The starting design is a nanobody set against a BON domain-containing protein from Streptomycetaceae, possibly a single domain of it.

Target: MADETGRLAGIVSRSDLLKPFLRRDSAIRDEIAHDVLVGTMRLAPDAISVSVAEGVVNLTGHVDERADIPVIVRLCRWVDGVVALHESINYTYDNLALDVEQPR

Starting nanobody: QVQLQESGGGLVQPGGSLRLSCAASGFTGFIVIMGWFRQAPGKEREFVAASNLLEGGTNYADSVKGRFTISTDNAKNTVYLQMNSLNSGDTAVYYCAAKGLIFDSGGNRRYTNYWGQGTQVTVSS

This is the structural model for those sequences.
Amino acid sequence: MADETGRLAGIVSRSDLLKPFLRRDSAIRDEIAHDVLVGTMRLAPDAISVSVAEGVVNLTGHVDERADIPVIVRLCRWVDGVVALHESINYTYDNLALDVEQPR
Amino acid sequence: QVQLQESGGGLVQPGGSLRLSCAASGFTGFIVIMGWFRQAPGKEREFVAASNLLEGGTNYADSVKGRFTISTDNAKNTVYLQMNSLNSGDTAVYYCAAKGLIFDSGGNRRYTNYWGQGTQVTVSS
């Protein structure tokens, strides 16, 4: 009689590939705060406040350069488990425009 | 190495249309904005139009609103400028421009502007 326990172990590996879509809000929040905002964007830990509820992300705080905001939003939307994202981030310098400053 | 390559310039009669294209290549970071400037002989380079590639939105110089339309193909890092109802005041070299996020070897991020070589648009009666 063949042992069938190995067959079920392979199925568990398959369901593990689907688990990122069921992430806890705290795991989403921690990835955004640590990996995206501090790790990738090099922001101070207290620059942006992150809250997550049922996969809905809310970002509030301040960045120096306005162009950081669309980059942050794009990176956060790539985090597994994010369903929606809202931001209320202020900025000091509006660099979200092409400058005429450097003609040839 | 980042390059912006314009195409689509040429000679056109007043009232005519042209479509400019600009493709970015060699860029591995985020391109945040792409757009167009123009420079007529003896004048300063002036803003024409820009598009935000990450969150959308467009902006136009007053002199081209309603006649020019900027659009993008984000999958190709390409921006287009559809120019309708051209007049002699639109004669200029048109430059593609982009603002991108890069990370240097020390891990510092910064925003850098890139320029194309320009394409001539001539509107002659």

Residues are numbered sequentially along each chain, not by an antibody scheme. Every structure and outcome here comes from prediction, and none has been measured.

On the target's helices, binder F30 lies against V71, L75 and W78, while binder L54 and E55 meet P70. CDR3 reaches target T40 to R42 and the area around D68. Binder I33, F37, A97 and K99 receive the target loop running from L96 to V100. Each mutant is made from and compared with the parent sequence, the best design so far, and its substitutions are kept only where stated.

## Mutant 1

I33->W, in CDR1, is a far poorer predicted binder. Isoleucine touches target L96, A97 and L98, whereas tryptophan keeps only L98, and binder A97 loses its own contact there. The large ring probably keeps the target loop from settling.

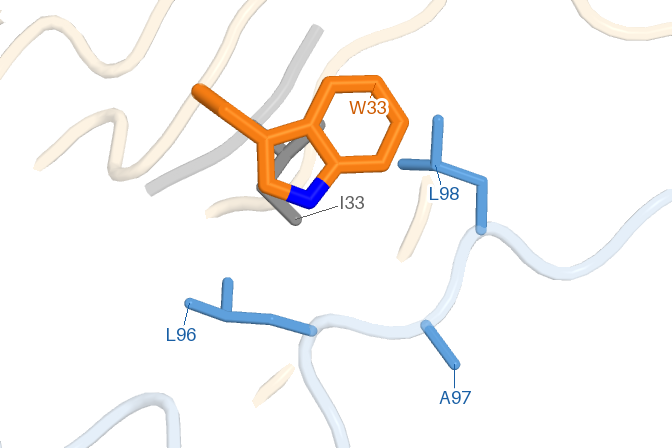
I33->W beside target L96, A97 and L98, with the old side chain gray, the new one orange and target residues blue. Throughout, dashed lines are the polar contacts of just the one model drawn; the discussion ignores those that don't recur across predictions.

## Mutant 2

G35->E, in CDR1, comes out behind in the prediction. Glutamate reaches target L98, which glycine only grazes, but binder F37 and A97 lose that leucine. A charged group seems a poor replacement for these nonpolar partners.

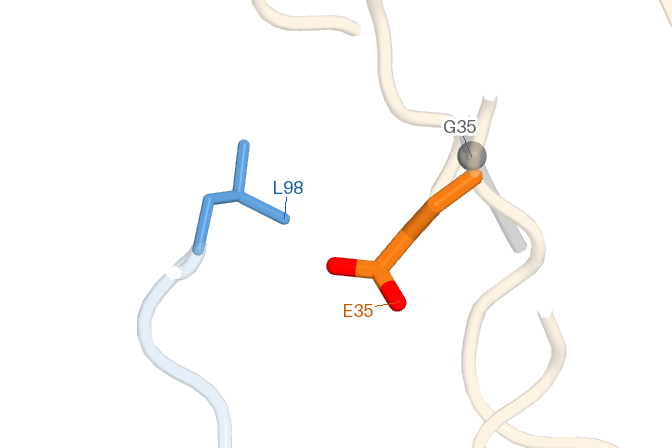
G35->E beside target L98.

## Mutant 3

A97->G, in CDR3, leaves the prediction about level. Contact with target L98 fades, while binder K99 gains a hydrogen bond to the backbone of target A97. The methyl group appears dispensable.

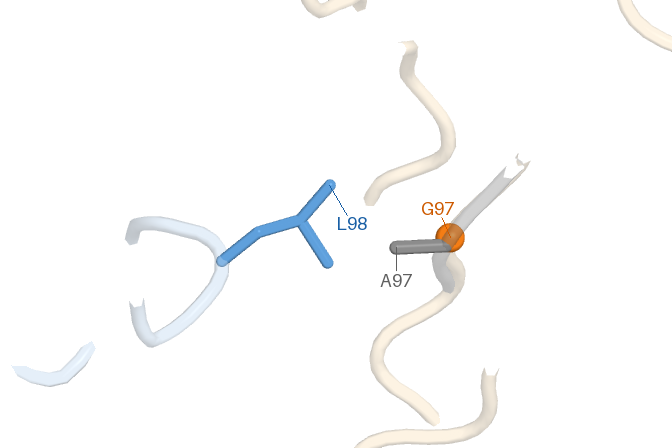
Binder A97->G beside target L98.

## Mutant 4

For Y111->N, in CDR3, the predicted effect is neutral. Asparagine gives up tyrosine's hydrogen bonds to the backbone of target A67 and D68, but bonds to the E65 and D68 side chains, which may compensate.

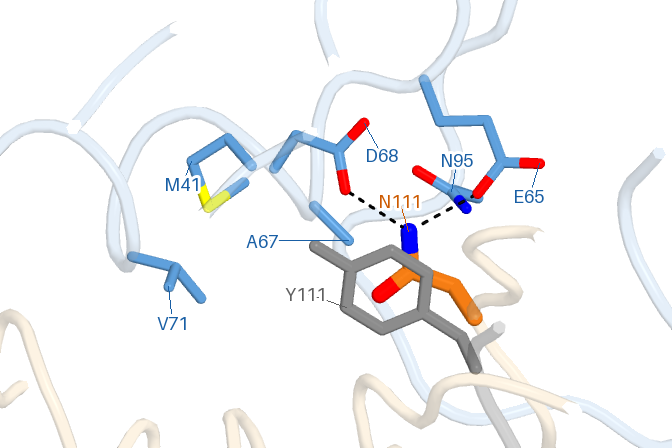
Y111->N near target E65, A67 and D68.

## Mutant 5

N52->M, in CDR2, makes little predicted difference. Methionine rests against target L96, which asparagine hardly reaches, so merely touching this leucine is apparently not enough.

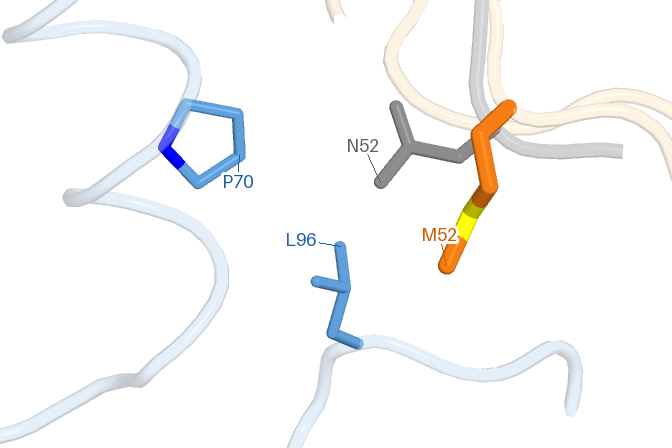
N52->M with target P70 and L96.

## Mutant 6

The predicted effect of I33->E is negative. Glutamate still meets target L96 and L98 but loses target A97. Holding a carboxylate near these leucines probably costs hydration without offering a partner for the charge.

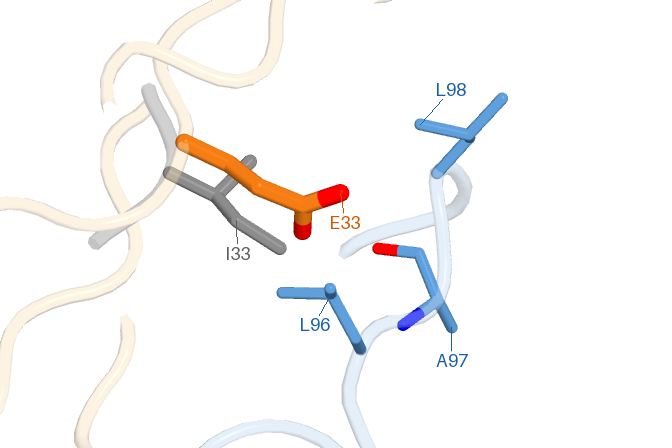
I33->E beside target L96, A97 and L98.

## Mutant 7

F103->I, in CDR3, comes out even in the prediction. Isoleucine nearly lets go of target T40, and binder L101 leaves target V71, suggesting that neither contact is essential.

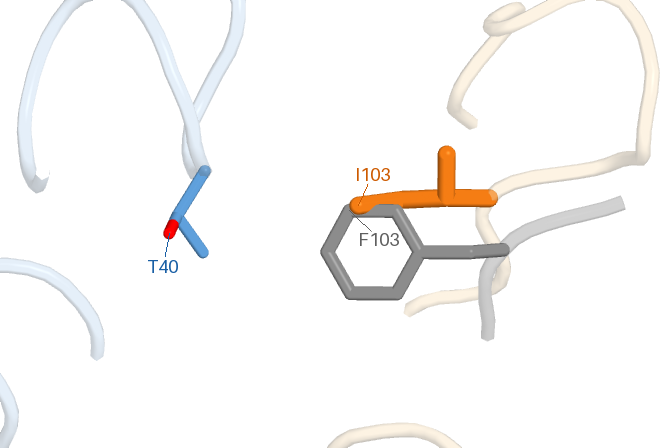
F103->I beside target T40.

## Mutant 8

K99->F, in CDR3, is predicted to bind about as well as the parent sequence. The salt bridge to target D99 disappears, but the ring finds target A67 and N95, perhaps offsetting the loss.

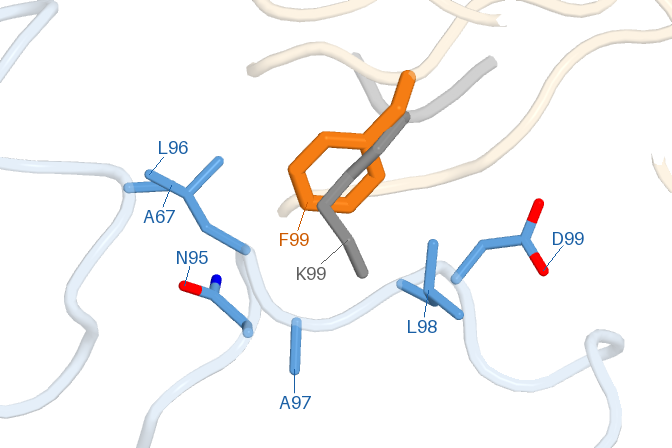
K99->F with target A67 and N95 through D99.

## Mutant 9

L101->F/F103->W, both in CDR3, gives a poorer predicted binder. The larger side chains keep the same partners, target V71 and T40 respectively. The contacts do not explain the drop, and neither substitution can be singled out.

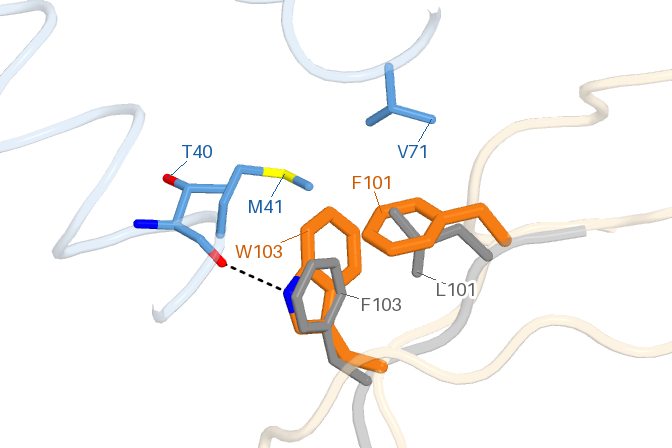
L101->F/F103->W near target T40, M41 and V71.

## Mutant 10

With I33->L/R109->I, the prediction hardly moves. Leucine preserves the contacts with target L96, A97 and L98. In CDR3, I109 stays against target M41 but loses arginine's hydrogen bond to that backbone and its salt bridge to target D68. In this pairing, the charge seems expendable.

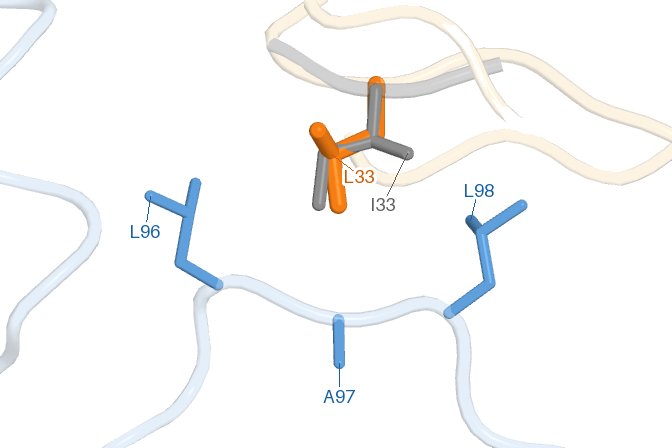
I33->L beside target L96, A97 and L98.

## Mutant 11

K99->I comes out far behind in the prediction. The salt bridge to target D99 gives way to contacts with target L96 and L98. Phenylalanine loses the same bridge without penalty, so charge alone is an unlikely explanation. Isoleucine branches close to the backbone and may fit the loop badly.

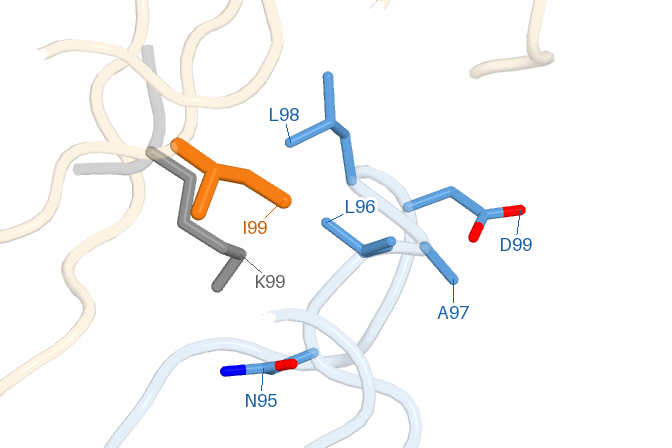
K99->I along target N95 through D99.

## Mutant 12

R109->K/Y111->F is a better predicted binder and becomes the parent sequence. Lysine keeps the salt bridge to target D68 and the contact with M41, and adds R42. Phenylalanine stays against target E65, A67 and D68. The hydrogen bonds from tyrosine, and from arginine to the target backbone, are gone. Burying fewer polar groups may help, but the credit belongs to the pair.

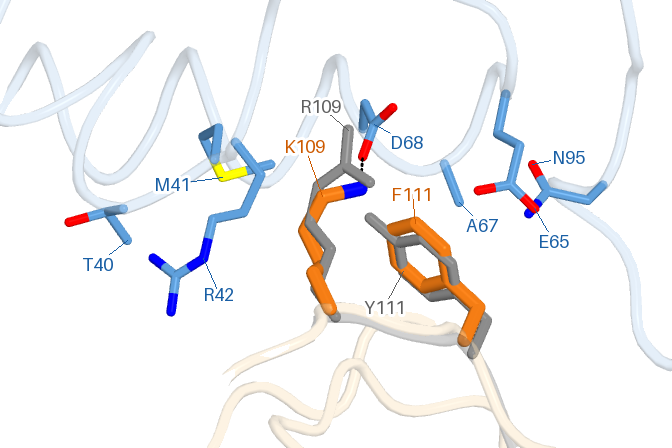
R109->K/Y111->F near target M41, R42, E65, A67 and D68.

## Mutant 13

N52->Y comes out ahead in the prediction and is carried forward. Tyrosine turns a glancing contact with target L96 into a steady one, while binder F111 shifts from target E65 to V71. Since methionine reaches L96 without benefit, the flat ring may be what matters.

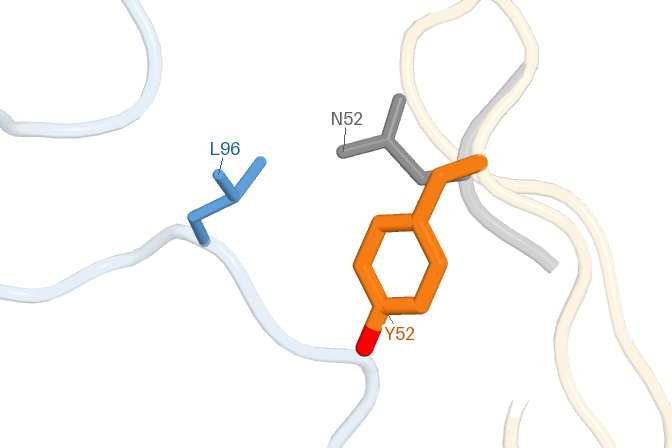
N52->Y beside target L96.

## Mutant 14

N113->Q, in CDR3, has a positive predicted effect and joins the parent sequence. Asparagine has no consistent partner, whereas glutamine lies against target L98 and D99 and hydrogen-bonds to the D99 backbone. The extra methylene probably brings the amide within reach. Nearby, binder K99 gains a bond to the backbone of target A97.

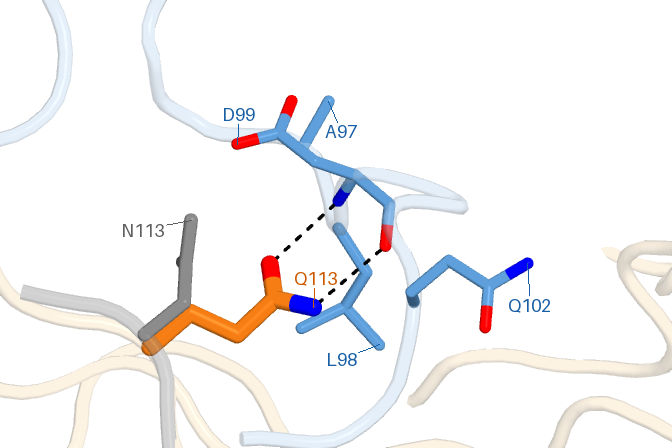
N113->Q near target A97, L98, D99 and Q102.

## Mutant 15

Y52->F is level with the parent sequence in the prediction. Either ring sits against target L96, so the hydroxyl appears to add little.

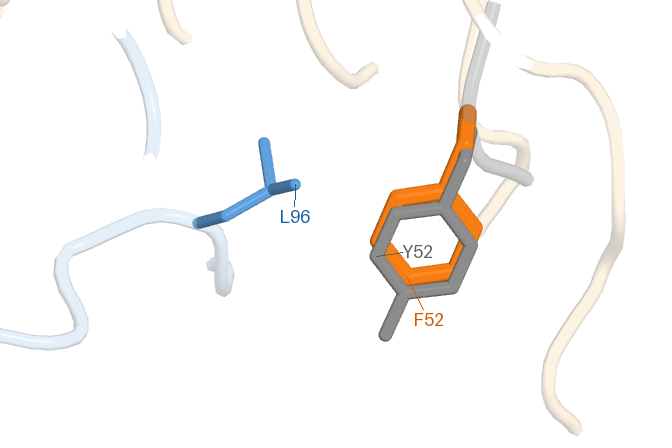
Y52->F beside target L96.

## Mutant 16

For K109->Y/Q113->F, the predicted effect is strongly negative. Y109 moves to target V71, abandoning M41, R42 and the D68 salt bridge. F113 touches target L98 and P103 but cannot make glutamine's bond to the D99 backbone. Binder F30 also loses target V71 and L75. Either substitution, or both, could be responsible.

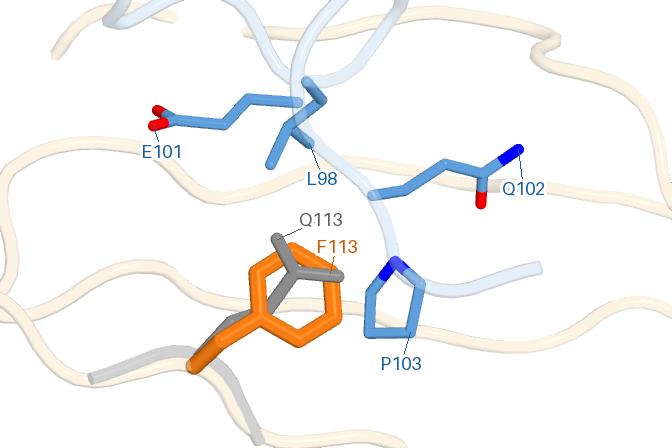
Q113->F near target L98 and E101 through P103, with the old binder overlaid on the new pose.

## Mutant 17

A50->L, in CDR2, has no clear predicted effect. Leucine, like alanine, only brushes target L98. The salt bridge between binder K99 and target D99 lapses, again without evident cost.

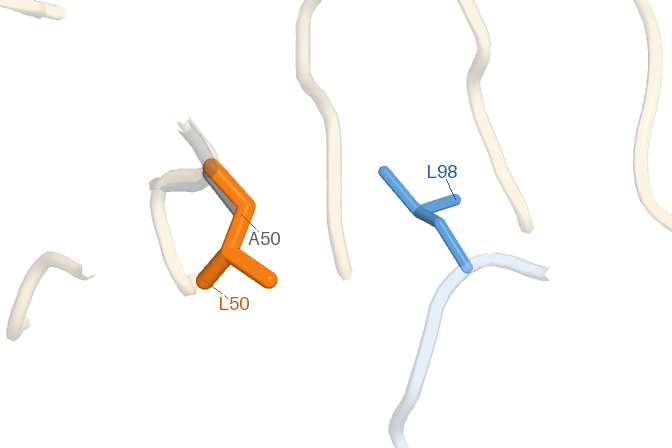
A50->L beside target L98.

## Mutant 18

Y52->I is a poorer predicted binder. Isoleucine still touches target L96, but binder F30 loses target R74 and W78, and binder L54 loses target V71. A ring here may help seat the neighboring binder residues against the helix.

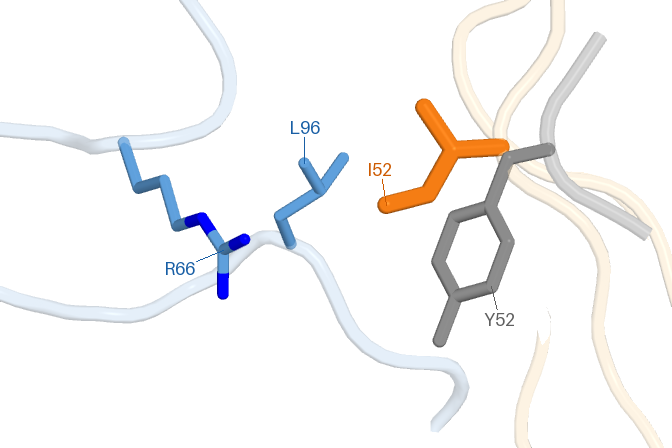
Y52->I with target R66 and L96.

## Mutant 19

A97->Y falls far behind in the prediction. Tyrosine retains target L98, but the pose shifts and binder F37 loses target L98 and D99. With glycine tolerated here, the likely problem is crowding.

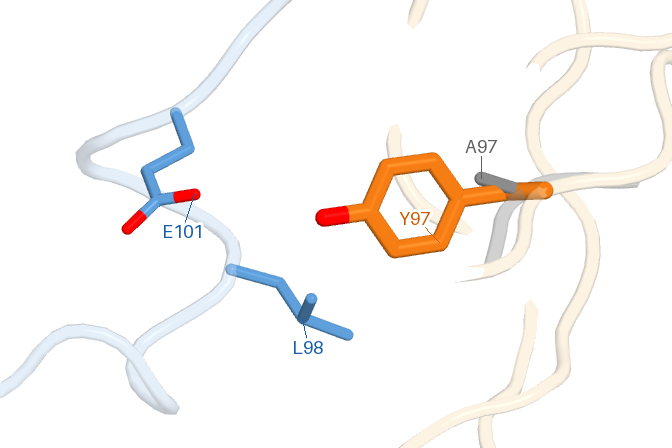
Binder A97->Y near target L98 and E101.

## The resulting design and the target's preferences

The best design is mutant 14, carrying N52->Y/R109->K/Y111->F/N113->Q. It is a far better predicted binder than the starting nanobody, and its interface is modelled with confidence.

Final nanobody: QVQLQESGGGLVQPGGSLRLSCAASGFTGFIVIMGWFRQAPGKEREFVAASYLLEGGTNYADSVKGRFTISTDNAKNTVYLQMNSLNSGDTAVYYCAAKGLIFDSGGNKRFTQYWGQGTQVTVSS

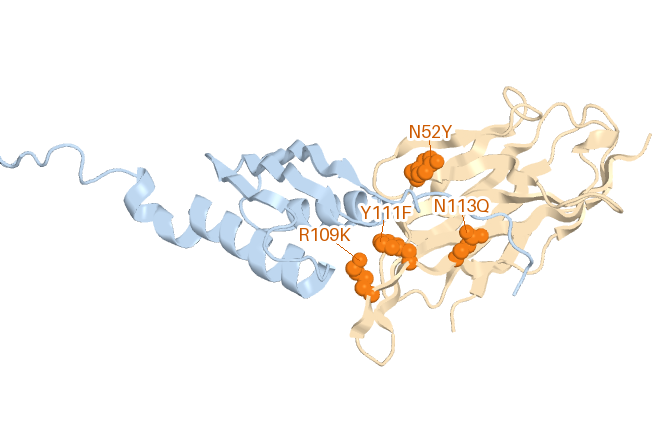
The final complex, with the target pale blue, the binder pale orange and side chains that differ from the start as orange spheres.

The predictions favor a close fit around the target's L96 to V100 loop. On the binder, that means an aromatic ring at 52 for target L96, isoleucine or probably leucine at 33, and glutamine at 113 to reach the backbone of target D99. Small residues at 35 and 97 appear to leave target L98 room against binder F37. Position 99 accepts lysine or phenylalanine.

On the helical side, binder F30 and L54 cover target P70 to W78, although neither is tested by substitution. The predictions favor binder K109 and F111 together, placing a positive charge and a nonpolar ring beside target D68.

They disfavor glutamate at binder 33 or 35, tryptophan at 33, tyrosine at 97, and isoleucine at 52 or 99. The paired substitutions L101->F/F103->W and K109->Y/Q113->F also fare poorly. Around target L98 especially, the predictions favor leaving space, since added bulk can cost the neighboring residues their contacts.